The binder covers a largely helical surface on a DUF302 domain-containing protein from Rhizobium jaguaris, where methionines and lysines lie around a short loop with accessible backbone. The binder is a nanobody, numbered sequentially rather than by an antibody scheme. All structures and binding outcomes here are computed, not measured.

Target sequence: MGYYFSKTIACSFDEAIKRTTEALKKAGFGIITEIDVKETLKQKLNVDFRNYHILGACNPMMAREALEIEDKIGTMLPCNVIVQDAGDGKIEIAAIDPVASMQAVDNPALRDPAGKIRAMLQTVVDEI

Starting binder, the first incumbent: EVQLVESGGGLVQAGGSLRLSCVASGILDKDAVLAWYRQPPGNERDWVATIVLIFPNYADSVKGRFTVSRDNAKNTLYLQMNSLEPEDTATYYCWDILRKIWGQGTLVTVSS

The predicted pose of the binder on its target:
Amino acid sequence: MGYYFSKTIACSFDEAIKRTTEALKKAGFGIITEIDVKETLKQKLNVDFRNYHILGACNPMMAREALEIEDKIGTMLPCNVIVQDAGDGKIEIAAIDPVASMQAVDNPALRDPAGKIRAMLQTVVDEI
Amino acid sequence: EVQLVESGGGLVQAGGSLRLSCVASGILDKDAVLAWYRQPPGNERDWVATIVLIFPNYADSVKGRFTVSRDNAKNTLYLQMNSLEPEDTATYYCWDILRKIWGQGTLVTVSS
């Protein structure tokens, strides 16, 4: 059982970020956080790391609904999507499976919202 | 089965405004993700705007000029188009992302 959906595409890293960002926006997600892991590791540890971004995607209606159902669920929000160098001119995009991540939260009322976000993220990844 | 029907298209001079409507002929979930796309003559469909509840996202080419909104009581999605340019000429479609249902389209022609 996996915790993510992924797709590998052949393009530049910057183009992959652009395509991922556009696919998320088209699907109704806002991108509220971005972490440049390569830059962060260079700055903090002076270590060279591959291109790797973490994008925090938020569907505001679903986030509000989830927070009303389970007030501590914000520890698992926003839904993260990563974009990383996969070698050989290829880039991997992977999105969290919120149904899998919320298994630690034994609250049945989250099942419908998590299932809808899963379906939306599957569509995003498929359409990149 | 939900059907989507667009209306409000027409001929307008550059700098003008139009409001498009998309009426659903069934029950839309309040959490439906609805979008506007447009297809310029001889080109592929381009994304215009998406709305979830009251939170819109816009393509860069229309941001600041177009406003998407939704009226759940009327089962209707709107696109307010201001400061229209000839490049906005296209057939405009509404799209239900989760159900993968397109409307029939409404033609907007912007003359210079």

## Variant 1

Q: Binder Asn57, in CDR2, hydrogen-bonds to the backbone of target Lys25 and Phe29. Is the binder improved by N57A?

A: It appears not; predicted binding worsens. No reliable pose emerges, probably because alanine cannot supply those side-chain hydrogen bonds.

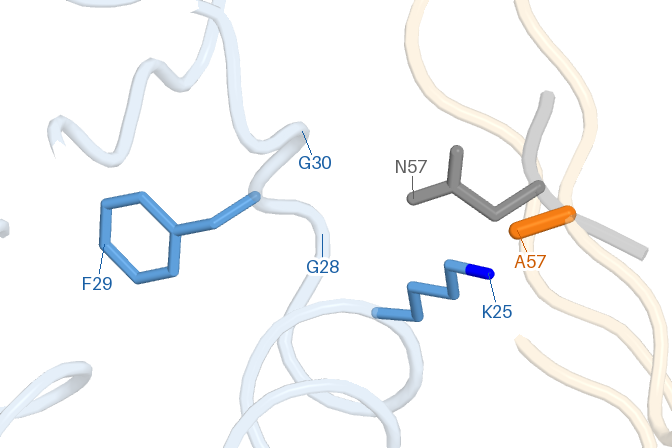
N57A beside target Lys25 and Phe29, with the old side chain gray, the new one orange and target residues blue. These views use one predicted model apiece and draw its polar contacts as dashes; the description keeps to bonds found in a majority of the models.

## Variant 2

Q: Binder Phe55, in CDR2, rests on target Pro60. Does F55Y make a stronger binder than the incumbent, or a weaker one?

A: Neither; predicted binding is about equivalent, so Phe55 stays. Tyrosine also reaches target Met61, and CDR3 gains contacts, without evident benefit.

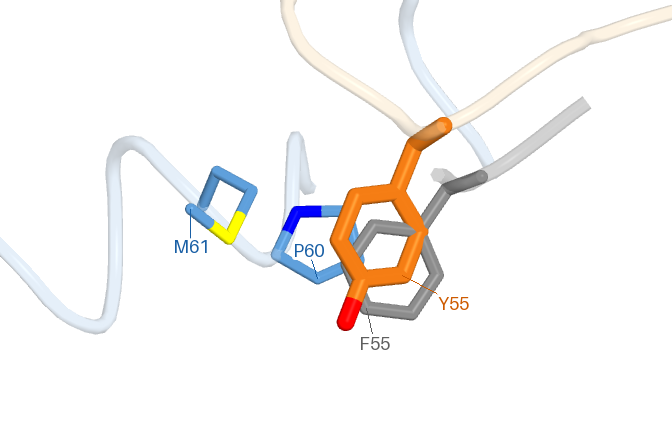
F55Y with target Pro60 and Met61.

## Variant 3

Q: Binder Asp31, in CDR1, touches target Met61 and forms a salt bridge with target Lys116. How would you rate D31S?

A: Harmful to predicted binding, most likely. The pose becomes uncertain, plausibly because neutral serine cannot pair with the lysine's charge.

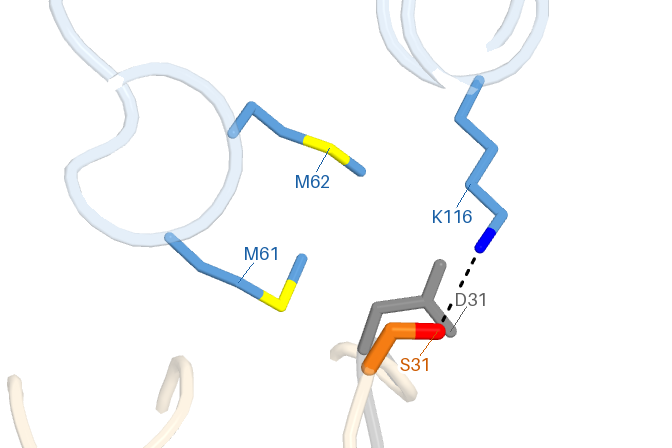
D31S with target Met61, Met62 and Lys116.

## Variant 4

Q: Binder Lys30, in CDR1, grazes target Met61, while binder Asn57 holds the target backbone. Does K30E+N57G gain or lose affinity?

A: It loses predicted affinity and has no dependable pose. Removing the asparagine could suffice, so the charge reversal's effect is unknown.

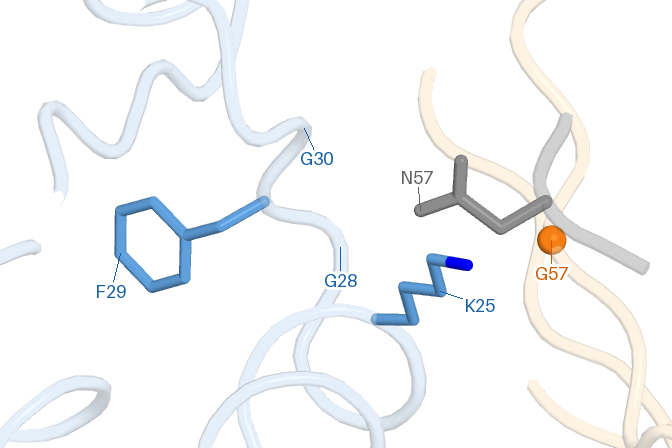
N57G with target Lys25 and Phe29.

## Variant 5

Q: Binder Asn57 bonds to the target backbone through its amide. Is the binder improved by N57Q, which lengthens that side chain?

A: It appears not; modelled binding weakens and placement is unclear. The extra carbon probably moves the amide out of register.

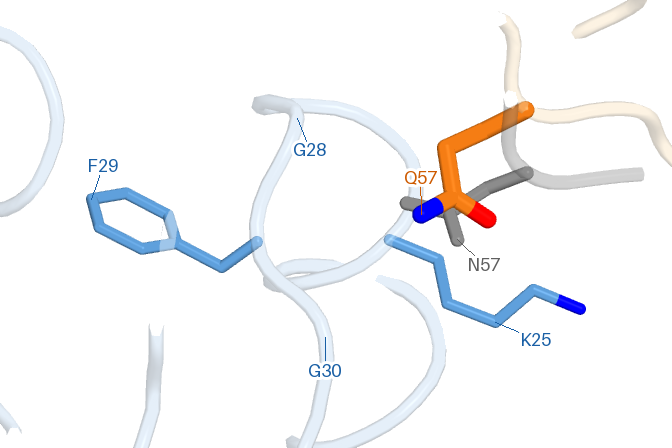
N57Q with target Lys25 and Phe29.

## Variant 6

Q: In the binder's CDR2, Thr50 hydrogen-bonds to the backbone of target Lys26, and Leu53 touches target Met61. Is T50Y+L53W stronger or weaker than the incumbent?

A: Weaker, by prediction, with no convincing pose. The larger rings may crowd the interface, though either substitution could be responsible.

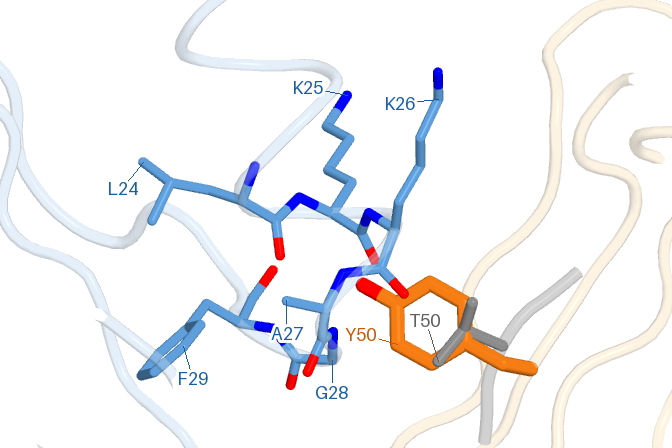
T50Y laid onto the earlier pose, near target Lys25, Lys26 and Ala27.

## Variant 7

Q: Binder Leu53 meets target Met61, and binder Asn57 meets target Lys25 and Phe29. How would you rate L53I+N57S?

A: Most likely harmful in the model, which cannot place it reliably. Serine may be too short to replace asparagine, although isoleucine could contribute.

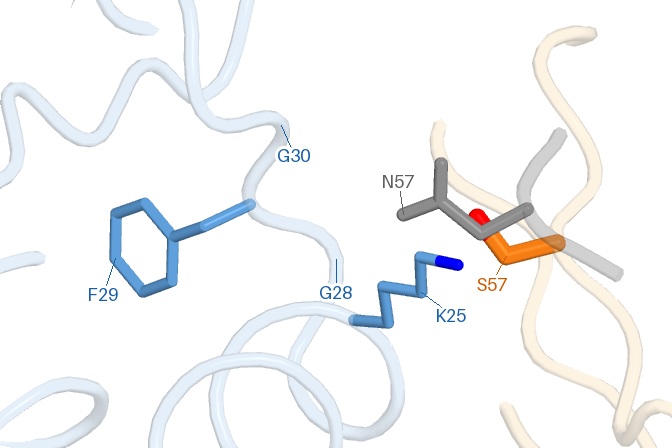
N57S with target Lys25 and Phe29.

## Variant 8

Q: Binder Ile97, in CDR3, lies against target Ala27. Does I97L gain or lose affinity?

A: It gains predicted affinity and becomes the incumbent. Leucine keeps target Ala27 and adds Met120 and Thr123, suggesting that branching farther from the backbone suits this helical patch.

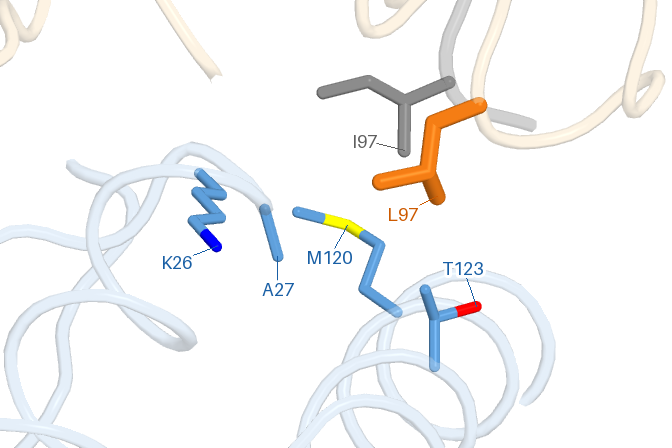
I97L with target Ala27, Met120 and Thr123.

## Variant 9

Q: Neighbouring binder Leu98 rests on target Met120. Is the binder improved by L98I?

A: It appears not; predicted binding worsens sharply, leaving no trustworthy pose. Isoleucine is similarly hydrophobic, so its shape is the likely problem.

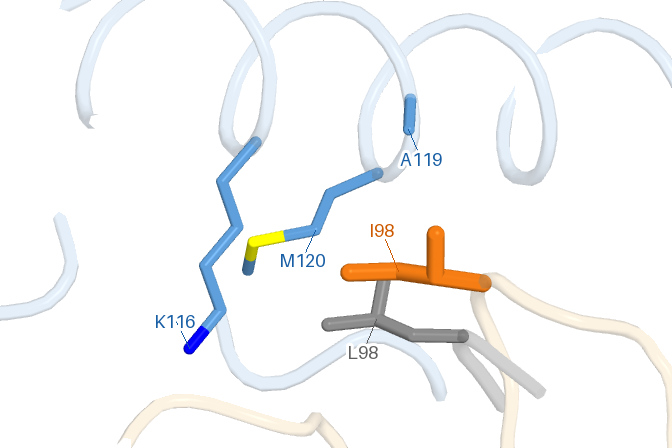
L98I with target Lys116, Ala119 and Met120.

## Variant 10

Q: Binder Val33, in CDR1, also touches target Met120. Does V33F make a stronger binder or a weaker one?

A: A much weaker one, by prediction. The pose is unresolved, perhaps because a phenyl ring cannot fit the space valine occupies.

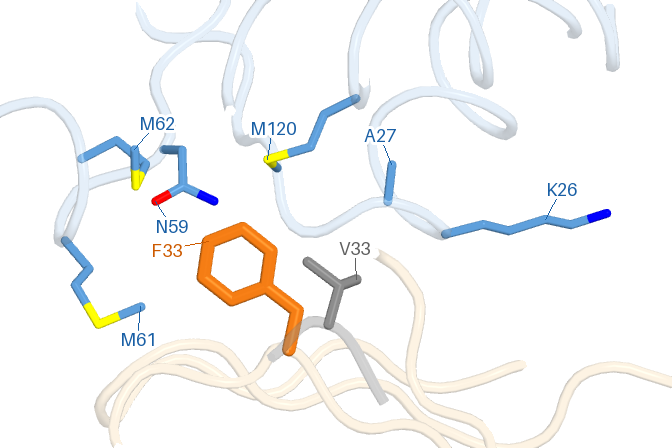
V33F with target Ala27, Met61 and Met120.

## Variant 11

Q: Binder Phe55 contacts target Pro60. How would you rate F55Y now that the binder carries Leu97?

A: Most likely beneficial to predicted binding, and it is kept. Tyrosine again adds target Met61. Binder Asp29 and Asp60 gain salt bridges to target Lys116 and Lys25 respectively, and binder Ile54 reaches Met61, while binder Asp31 and Leu97 leave target Met62 and Met120. Tyrosine's value apparently depends on how the rest of the binder sits.

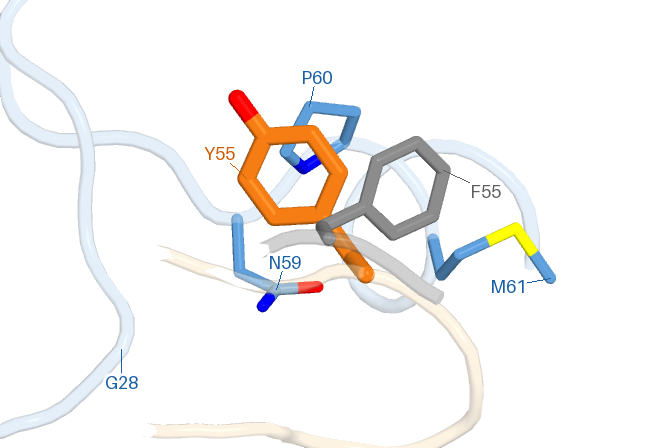
F55Y with target Asn59, Pro60 and Met61.

## Variant 12

Q: Binder Leu97 now touches target Ala27 and Thr123. Does L97F gain or lose affinity?

A: It loses predicted affinity. Phenylalanine keeps both contacts and adds target Met120, but the salt bridges from binder Asp29 and Asp60 disappear, and binder Asp31 approaches the like-charged target Glu65. The ring may shift the whole binder.

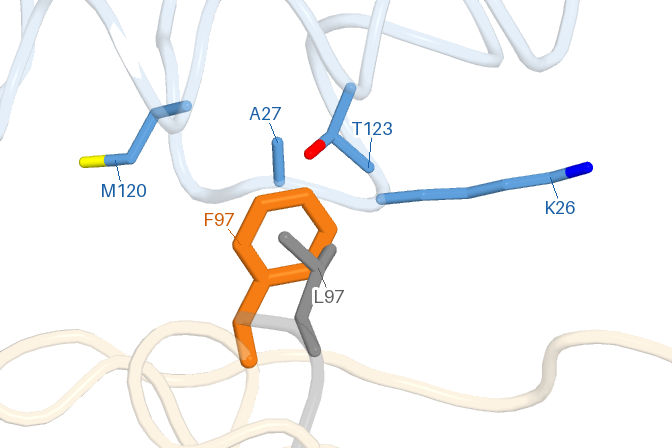
L97F with target Ala27, Met120 and Thr123.

## Variant 13

Q: Binder Ile54, in CDR2, leans on target Met61. Is the binder improved by I54T?

A: It appears so; predicted binding strengthens, giving a new incumbent. Threonine only brushes Met61, while binder Val52 gains target Asn59. A smaller, more polar residue may let the loop settle better.

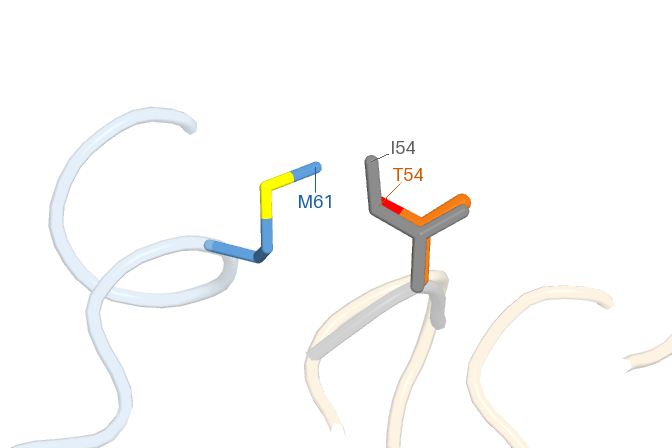
I54T with target Met61.

## Variant 14

Q: Binder Asp31 lies against target Lys116 and pairs with its charge. Is D31L stronger or weaker than the incumbent?

A: Weaker in the model. Leucine touches Lys116 without a salt bridge, and binder Tyr58 loses its backbone hydrogen bond to target Lys25. Together with D31S, this suggests that the charge matters.

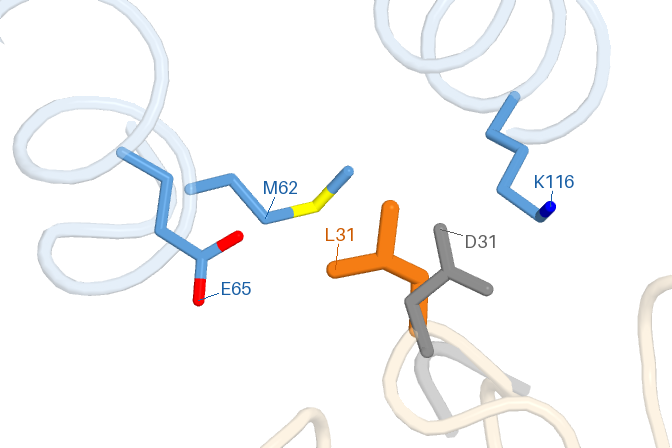
D31L with target Met62, Glu65 and Lys116.

## Variant 15

Q: In the binder's CDR2, Thr54 skims target Met61, and Tyr58 makes a backbone hydrogen bond to target Lys25. How would you rate T54V+Y58W?

A: Very harmful to predicted binding, most likely. Valine sits against Met61 and tryptophan keeps the bond, so the contacts do not explain the loss.

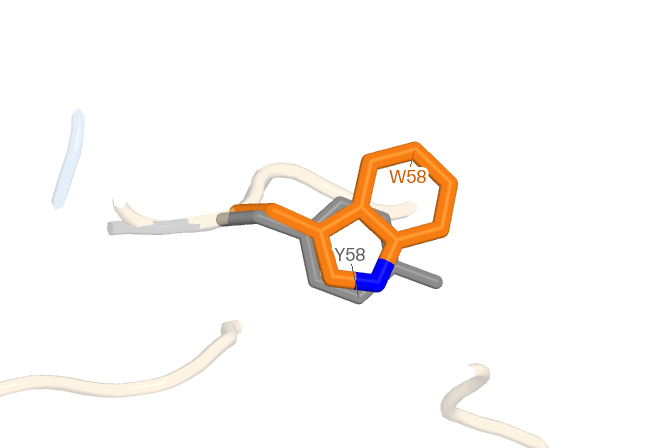
Y58W, with no target residue close enough to draw.

## Variant 16

Q: In the binder's CDR2, Leu53 touches target Met61 and Met62, while Pro56 has no lasting target contact. Does L53G+P56A gain or lose affinity?

A: It gains predicted affinity, and both substitutions are kept. Neither new residue holds a steady contact, and binder Asp29, Tyr58 and Asp60 lose their bonds to the target. The contacts do not explain the gain; altered loop flexibility is one possibility.

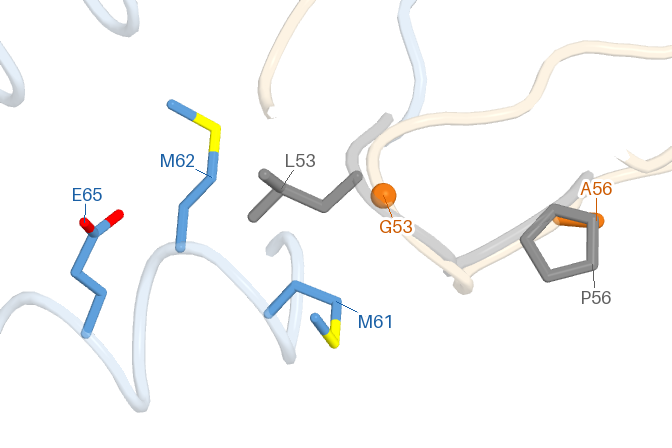
L53G+P56A with target Met61, Met62 and Glu65.

## Variant 17

Q: Binder Arg99, in CDR3, has no consistent partner on the target. Is the binder improved by R99K?

A: It appears not; predicted binding hardly changes, so Arg99 stays. Lysine keeps the charge and likewise lacks a partner, which probably explains the tie.

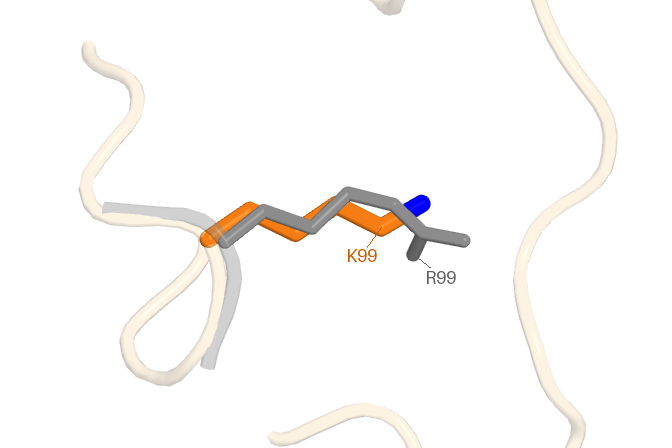
R99K, with no target residue close enough to draw.

## Variant 18

Q: Binder Thr50 bonds to the target backbone at Lys26, and binder Asn57 does so at Lys25 and Phe29. Is T50A+N57Y stronger or weaker than the incumbent?

A: Far weaker, by prediction. Alanine only grazes target Lys25 and Lys26. Tyrosine spreads over target Lys25 and Gly28 through Gly30, bonding to the Gly30 backbone, while binder Val33 and Val52 trade target Met120 and Asn59 for contacts around Gly28. These apparently cannot replace the original hydrogen bonds, though neither substitution is isolated.

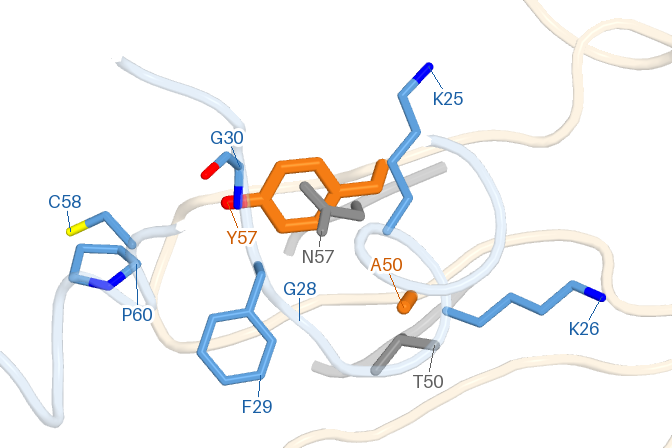
T50A+N57Y with target Lys25, Lys26, Phe29 and Gly30.

## What the predictions favor

The best design comes from variant 16. It carries L53G+I54T+F55Y+P56A+I97L and is predicted to bind far better than the start, with a confidently modelled interface.

Final sequence: EVQLVESGGGLVQAGGSLRLSCVASGILDKDAVLAWYRQPPGNERDWVATIVGTYANYADSVKGRFTVSRDNAKNTLYLQMNSLEPEDTATYYCWDLLRKIWGQGTLVTVSS

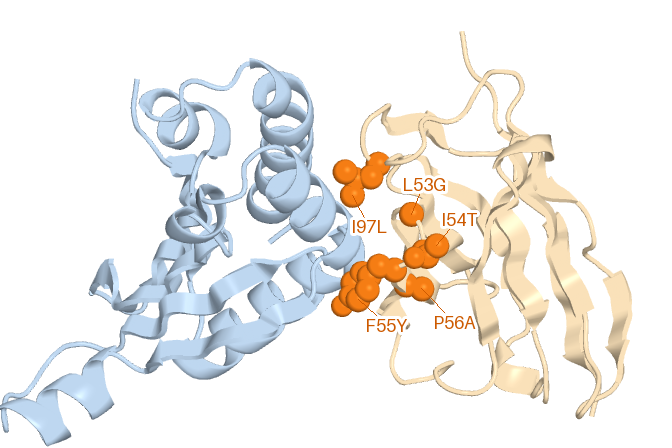
The final complex, with the target pale blue, the binder pale orange and side chains that differ from the start as orange spheres.

The predictions favor precise polar anchors: binder Asn57 and Thr50 bonding to the target backbone at Lys25, Lys26 and Phe29, and binder Asp31 pairing with target Lys116. Single substitutions support Asn57 and Asp31, whereas Thr50 changes only in pairs.

Around these anchors, they favor modestly sized hydrophobic side chains: binder Val33 on target Met120, Val52 on target Asn59, Leu97 on target Ala27 and Thr123, and Leu98 on target Ala119. Aromatic rings suit binder Tyr55, on target Pro60, and framework Trp47, on target Lys25 and Lys26. Binder Lys100 adds a hydrogen bond to target Thr123, and small residues at binder positions 53, 54 and 56 do well together despite little contact.

The predictions disfavor replacing the binder's Asn57, removing the charge at 31, placing phenylalanine at 33 or 97, and using isoleucine at 97 or 98. Extra contacts alone do not reliably improve predicted binding.